Reading a minibinder interface on ribosomal protein uS9

The binder covers a patch of the target made of two helical stretches and the loop that follows the first. Valine, leucine, proline and alanine give this surface a nonpolar character, while glutamates and lysines add charge. The target is small ribosomal subunit protein uS9 from Bacteria candidate phyla, and the binder is a helical miniprotein of 87 residues.

Target sequence: MVQKSDDKMARAVGRRKTASARVRITPGKGTITVNGKDYKVYFPTKLLQDAVVAPLVVTAKEKEMDISVKVVGGGPVGQAHAVRHGIARALVEWNSELKPVLKAEGFMTRDPRAKERKKPGLHKARRAHQWRKR

Starting binder sequence: GPEGERMVRKATKIAIEVIKYMGERLGLSKKDTKRAVKRFKKMVKKVLKKAKREGEKDAMRIVKKVMKAARKVVRQMKALKAALEAQ

Modelled complex:
Amino acid sequence: MVQKSDDKMARAVGRRKTASARVRITPGKGTITVNGKDYKVYFPTKLLQDAVVAPLVVTAKEKEMDISVKVVGGGPVGQAHAVRHGIARALVEWNSELKPVLKAEGFMTRDPRAKERKKPGLHKARRAHQWRKR
Amino acid sequence: GPEGERMVRKATKIAIEVIKYMGERLGLSKKDTKRAVKRFKKMVKKVLKKAKREGEKDAMRIVKKVMKAARKVVRQMKALKAALEAQ
């Protein structure tokens, strides 16, 4: 085999709080491993699994990439978000034309929650009258 | 400029690929998936018409609006899947 996915490997680091994820991607069939385990074993909830694959879904690359992740630090949510961030950055390294889409979806930043901060409810400023008397 | 227009066209093409992929992932019919793509294309035309009318030159702002339209279409596809399962 003269050439395959080895020449198209991309690497990136994702971070969230104290979690750090080293991500390697290559063209493949959609295999995702985290710390030596299938990602669905490592992140057993659908919420976390959806977070991990989100960058792949929004670029239609979920079945076209094999992904290997080593993640350390933080808890499960922080790790899943670090992995999401790392996968997004690795996808951009692999094909820079994906950057506008991944940036628009908020996957190129460590804290993509700016849109959710506008939801009504328990945002500190809006609820301070009930929670923190001045 | 020409580079910004290329960026918007590529983002739109990627979003169409995503909608087709989501149709397959959700198990929607080919007809329902094509309808979703058509709805998305109509929404993009509105985004581009508004951007031209308002003189928007920041391609990234336009891409963000294109992707917002794509997310709305995907939500509608998920809602359609849920309705079909309730039958």

At the outset, the binder's first helix presents M7, K10, I14, V18, Y21 and R25 to the target, and its third helix presents M60, V63, K64, M67 and R71. Each variant makes one change to the template, meaning the best design so far, and is compared with it. All structures and binding outcomes here come from computation, and none has been measured.

1. Changing M to F at position 60, in the binder's third helix, leaves the ranking about the same. The methionine lies against target P100, K103 and A104, while the phenylalanine keeps K103 and A104 but loses the proline. The broad aromatic ring may make up for the missing contact. The starting design remains the template.

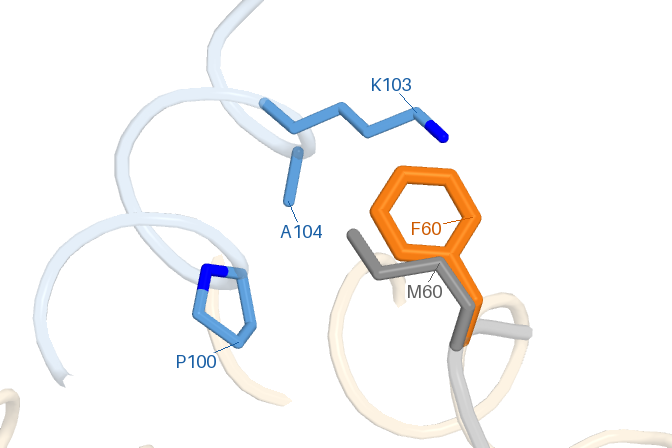
M to F at binder position 60, with the old side chain in gray, the new one in orange, and target P100, K103 and A104 in blue. Each close-up shows one of several predicted models, with close polar atoms joined by dashes; some don't hold up in repeat predictions, and the text doesn't count them.

2. With M to S at position 7, in the first helix, the variant scores about level with the template. Both side chains rest against target P100, although serine is much smaller and polar. A long hydrophobic side chain therefore seems unnecessary for this contact. The template keeps M7.

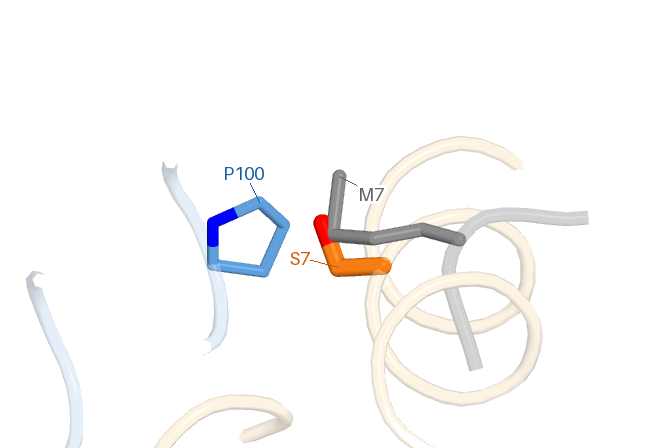
M to S at binder position 7, beside target P100.

3. The variant with K to R at position 50 outperforms the template in silico. This position lies in the second helix, and neither lysine nor arginine makes lasting contact with the target. The change preserves the positive charge and spreads it over a guanidinium group, but the interface contacts do not explain the gain. R50 is carried forward.

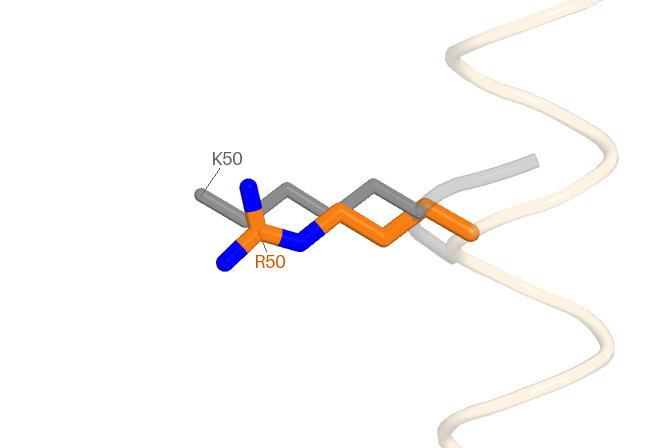
K to R at binder position 50, with no target residue near enough to draw.

4. Changing R to F at position 25, in the first helix, ranks far worse. The arginine forms a salt bridge with target E62 in the starting design, though it only grazes that residue in the current template. With phenylalanine, the binder cannot be placed reliably, so there are no new contacts to read. A bulky, uncharged ring is plausibly a poor neighbor for the glutamate, and R25 stays.

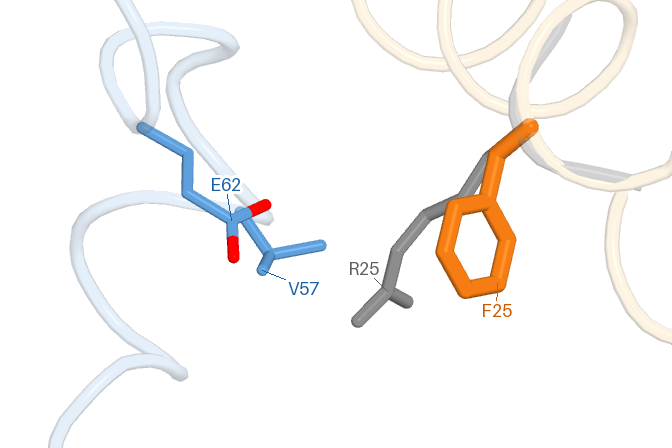
R to F at binder position 25, with the variant overlaid on the template's pose near target V57 and E62.

5. A change of V to T at position 18, also in the first helix, scores far above the template. Valine sits against target V58 and T59. Threonine gives up T59, stays against V58 and adds a hydrogen bond to the V58 backbone. Elsewhere, binder R71 gains packing against target E105 relative to the template. Threonine has nearly the shape of valine, with a hydroxyl replacing a methyl, so the likely benefit is that it satisfies a polar backbone group without needing more room. This variant becomes the template.

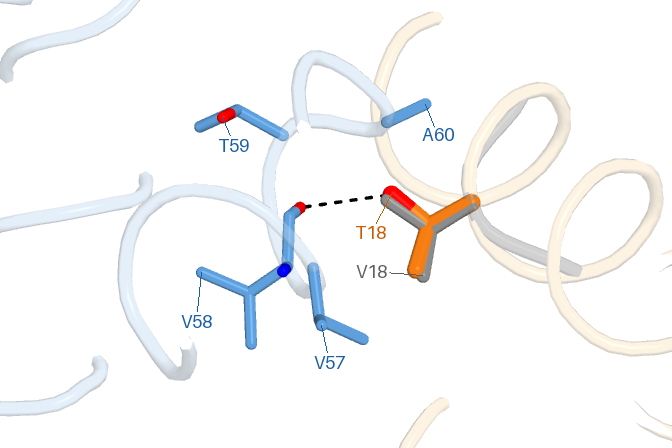
V to T at binder position 18, with the old binder overlaid on the new pose beside target V57, V58, T59 and A60.

6. With Y to L at position 21, the design is expected to be a much weaker binder. From the first helix, tyrosine lies along target loop residues A60, E62 and K63 and hydrogen bonds to E62. Leucine reaches only A60. Binder T18 also loses its packing against target V58, although binder I14 picks up target T59. The loop appears to need the reach of the ring, its hydroxyl, or both, and Y21 is retained.

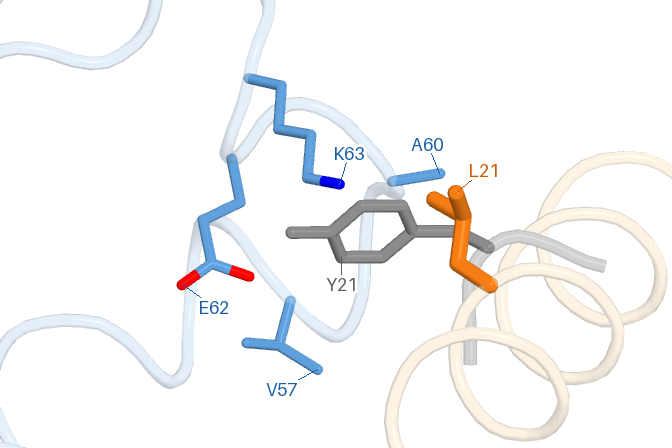
Y to L at binder position 21, with target V57, A60, E62 and K63.

7. Changing I to E at position 14 underperforms by a wide margin in silico. The isoleucine, in the first helix, nestles against target L98 and V101, whereas the glutamate variant has no dependable predicted position on the target. Burying a carboxylate against hydrocarbon side chains strips away its water without supplying a partner, which probably accounts for the loss. The template keeps I14.

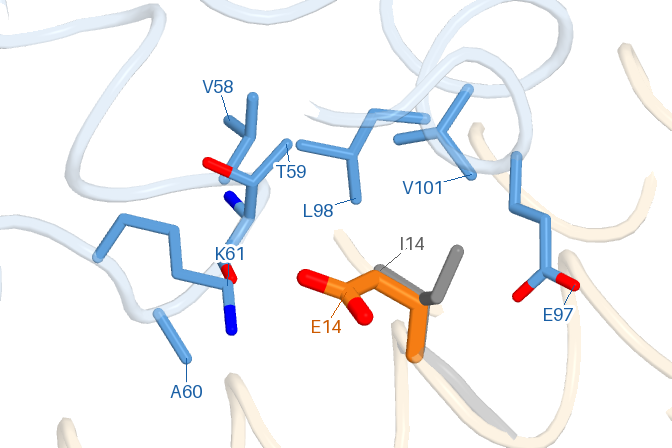
I to E at binder position 14, superimposed on the template's pose among target residues including E97, L98 and V101.

8. The variant with M to Q at position 7 scores far below the template. Methionine's packing against target P100 dwindles to a glancing touch with glutamine. Polarity alone cannot be the reason, since serine is tolerated here on an earlier template. Keeping contact with the proline, as methionine and serine both do, may be what matters. M7 stays.

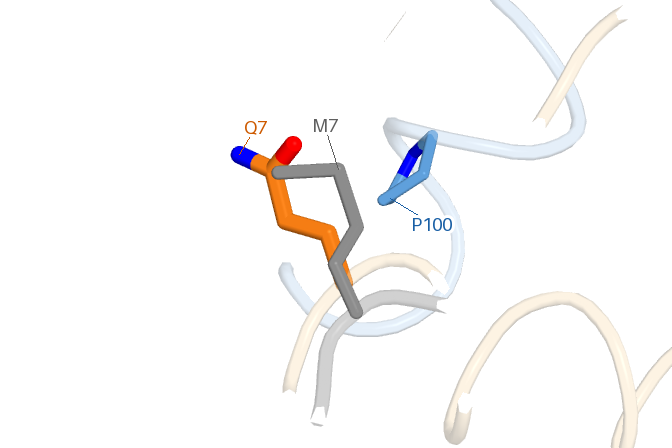
M to Q at binder position 7, next to target P100.

9. Changing E to A at position 17, in the first helix, ranks much worse. Glutamate only brushes target A60, and alanine has no consistent contact. The binder also shifts on the target, and binder M60 loses its contact with target A104. So faint an original contact does little to explain so large a drop, which suggests an indirect effect on how the binder sits. The change is dropped.

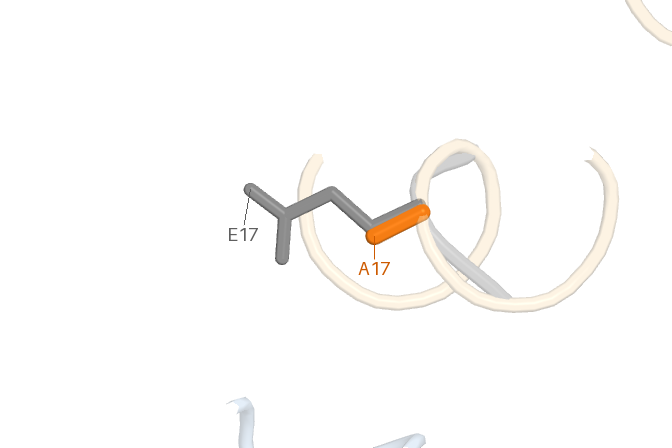
E to A at binder position 17, with the old binder overlaid on the new pose and no target residue close enough to show.

10. With R to V at position 71, in the third helix, the variant greatly underperforms the template in silico. Arginine lies against target E105 and forms a salt bridge with it, while the valine variant yields no trustworthy model of the complex. Valine is short and uncharged, so loss of the pairing with E105 is a reasonable explanation. R71 is kept.

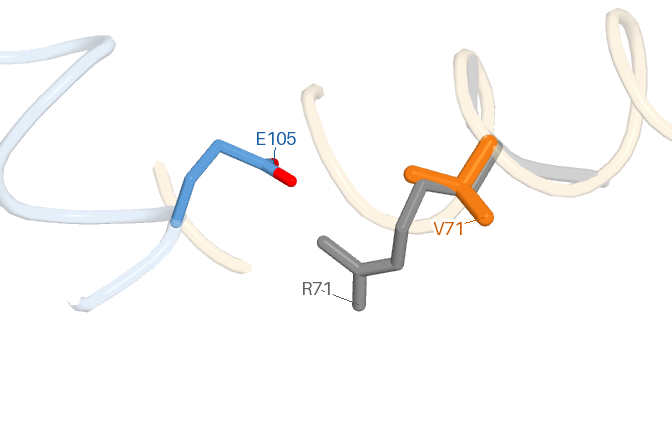
R to V at binder position 71, superimposed on the template's pose beside target E105.

11. A change of I to V at position 19 ranks better than the template. Although it adjoins T18 in the first helix, this position has no persistent target contact with either side chain. Removing one methylene group might adjust the binder's internal packing, but the interface offers no direct explanation. V19 joins T18 and R50 in the template.

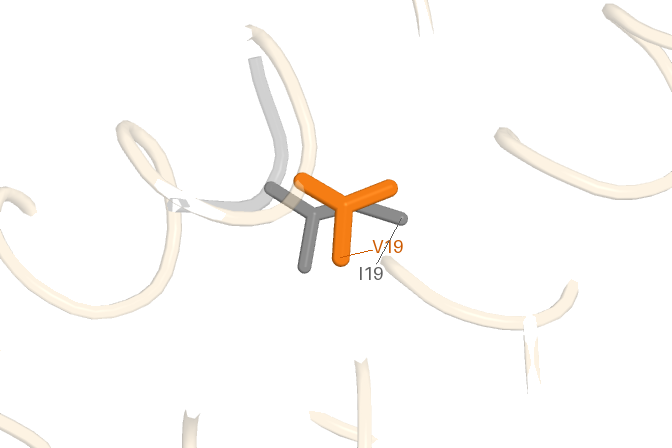
I to V at binder position 19, with no target residue within drawing range.

12. Changing V to I at position 47, in the second helix, makes no appreciable difference to the ranking. Neither residue engages the target steadily, and the binder seems to accommodate the slightly larger hydrophobic side chain. The template keeps V47.

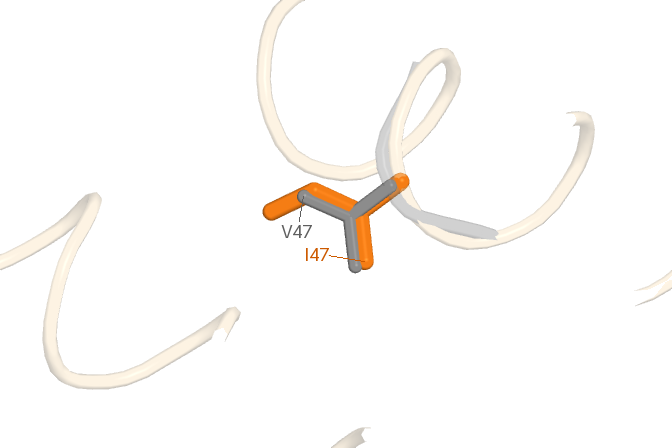
V to I at binder position 47, too far from the target for any of its residues to appear.

13. The variant with E to K at position 17 scores on a par with the template. Lysine skims target A60 just as glutamate does. Since reversing the charge is tolerated while alanine is not, a long polar side chain may matter more here than the sign of its charge. E17 remains.

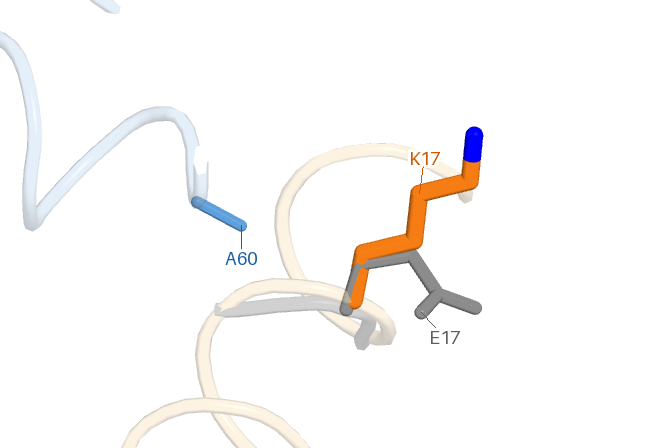
E to K at binder position 17, near target A60.

14. With K to E at position 10, in the first helix, the ranking is essentially unchanged. Lysine rests against target E97 and forms a salt bridge, whereas glutamate puts a like charge close to it. These contacts would suggest a penalty, yet none is evident, perhaps because charges at this site are exposed enough to be screened by water. The template keeps K10.

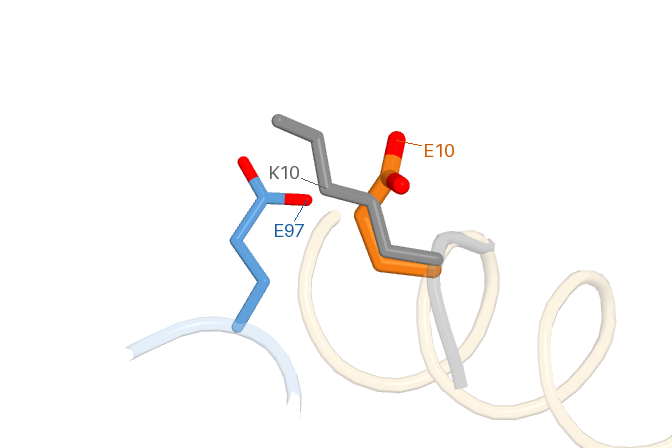
K to E at binder position 10, beside target E97.

15. Changing V to M at position 63, in the third helix, is expected to give a far weaker binder. Both residues contact target P100, but in the variant, binder M60 loses its own contact with that proline. The longer side chain may crowd its neighbor. That lost contact is unlikely to be the whole reason, because F60 also lacks it in variant 1 and suffers no clear penalty. V63 stays.

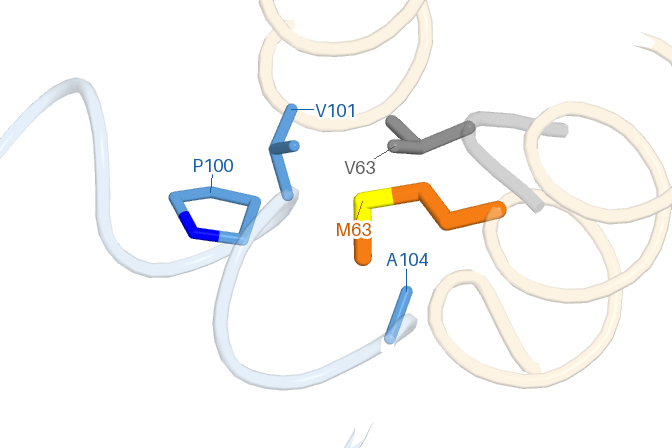
V to M at binder position 63, with target P100, V101 and A104.

16. The variant with A to E at position 11 ranks far below the template. This first-helix alanine makes only light contact with target V101, and with glutamate the binder's placement becomes uncertain. A larger, charged side chain probably fits poorly against this nonpolar part of the target helix. A light contact can thus mark a position with little tolerance, and A11 is retained.

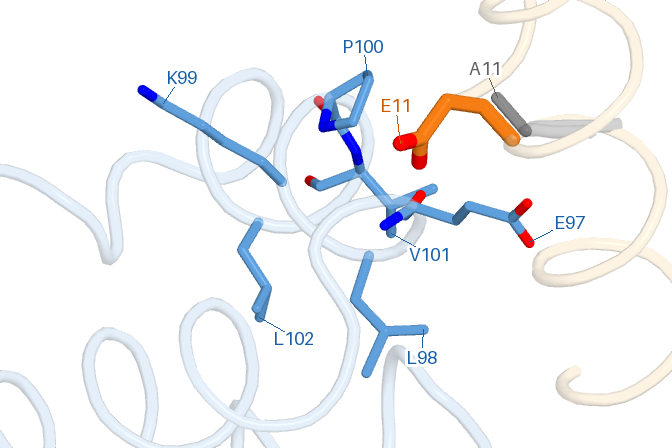
A to E at binder position 11, overlaid on the template's pose along target residues E97 through L102.

17. Changing R to K at position 25 scores about the same as the template. In this template, arginine lies against target V57 and forms a salt bridge with target E62, and lysine keeps only the salt bridge. Taken with the phenylalanine variant, this suggests that positive charge matters more than the V57 contact. R25 stays.

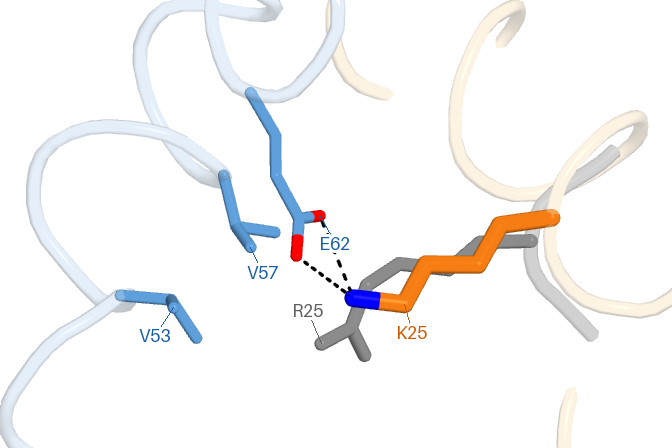
R to K at binder position 25, with target V53, V57 and E62.

The best design overall is variant 11, which combines K to R at position 50, V to T at position 18 and I to V at position 19. It ranks far better than the starting design, and its interface is predicted with confidence.

Final binder sequence: GPEGERMVRKATKIAIETVKYMGERLGLSKKDTKRAVKRFKKMVKKVLKRAKREGEKDAMRIVKKVMKAARKVVRQMKALKAALEAQ

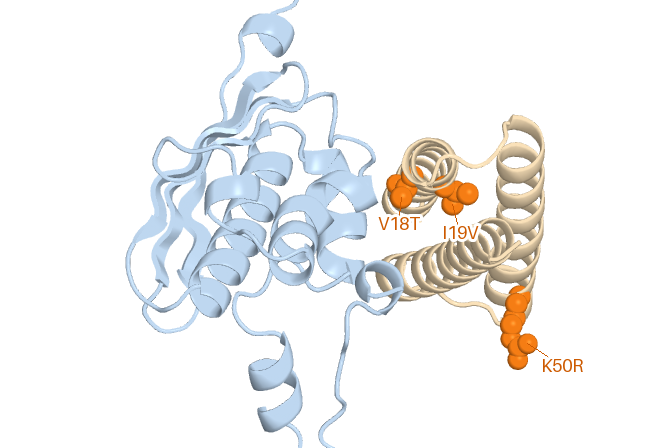
The whole final complex, with the target in pale blue, the binder in pale orange, and side chains that differ from the start as orange spheres.

For this target, the predictions favor a closely fitted nonpolar center. Binder I14 covers target L98 and V101, with a small residue nearby at binder position 11. Binder M7, M60 and a compact V63 gather around target P100, and serine at 7 or phenylalanine at 60 is tolerated. Binder K64 and M67 extend the modelled interface over target A104, though no variant tests them.

Around that center, the predictions favor specific polar partners: threonine at binder position 18 for the backbone of target V58, tyrosine at 21 for the target loop, arginine or lysine at 25 for target E62, and arginine at 71 for target E105. Binder positions 10 and 17 accept either lysine or glutamate, and V19 and R50 are preferred for reasons the contacts do not reveal. The changes predicted to weaken binding, and so the ones to avoid, are glutamate at 11 or 14, glutamine at 7, methionine at 63, phenylalanine at 25, and shorter nonpolar side chains at 17, 21 or 71.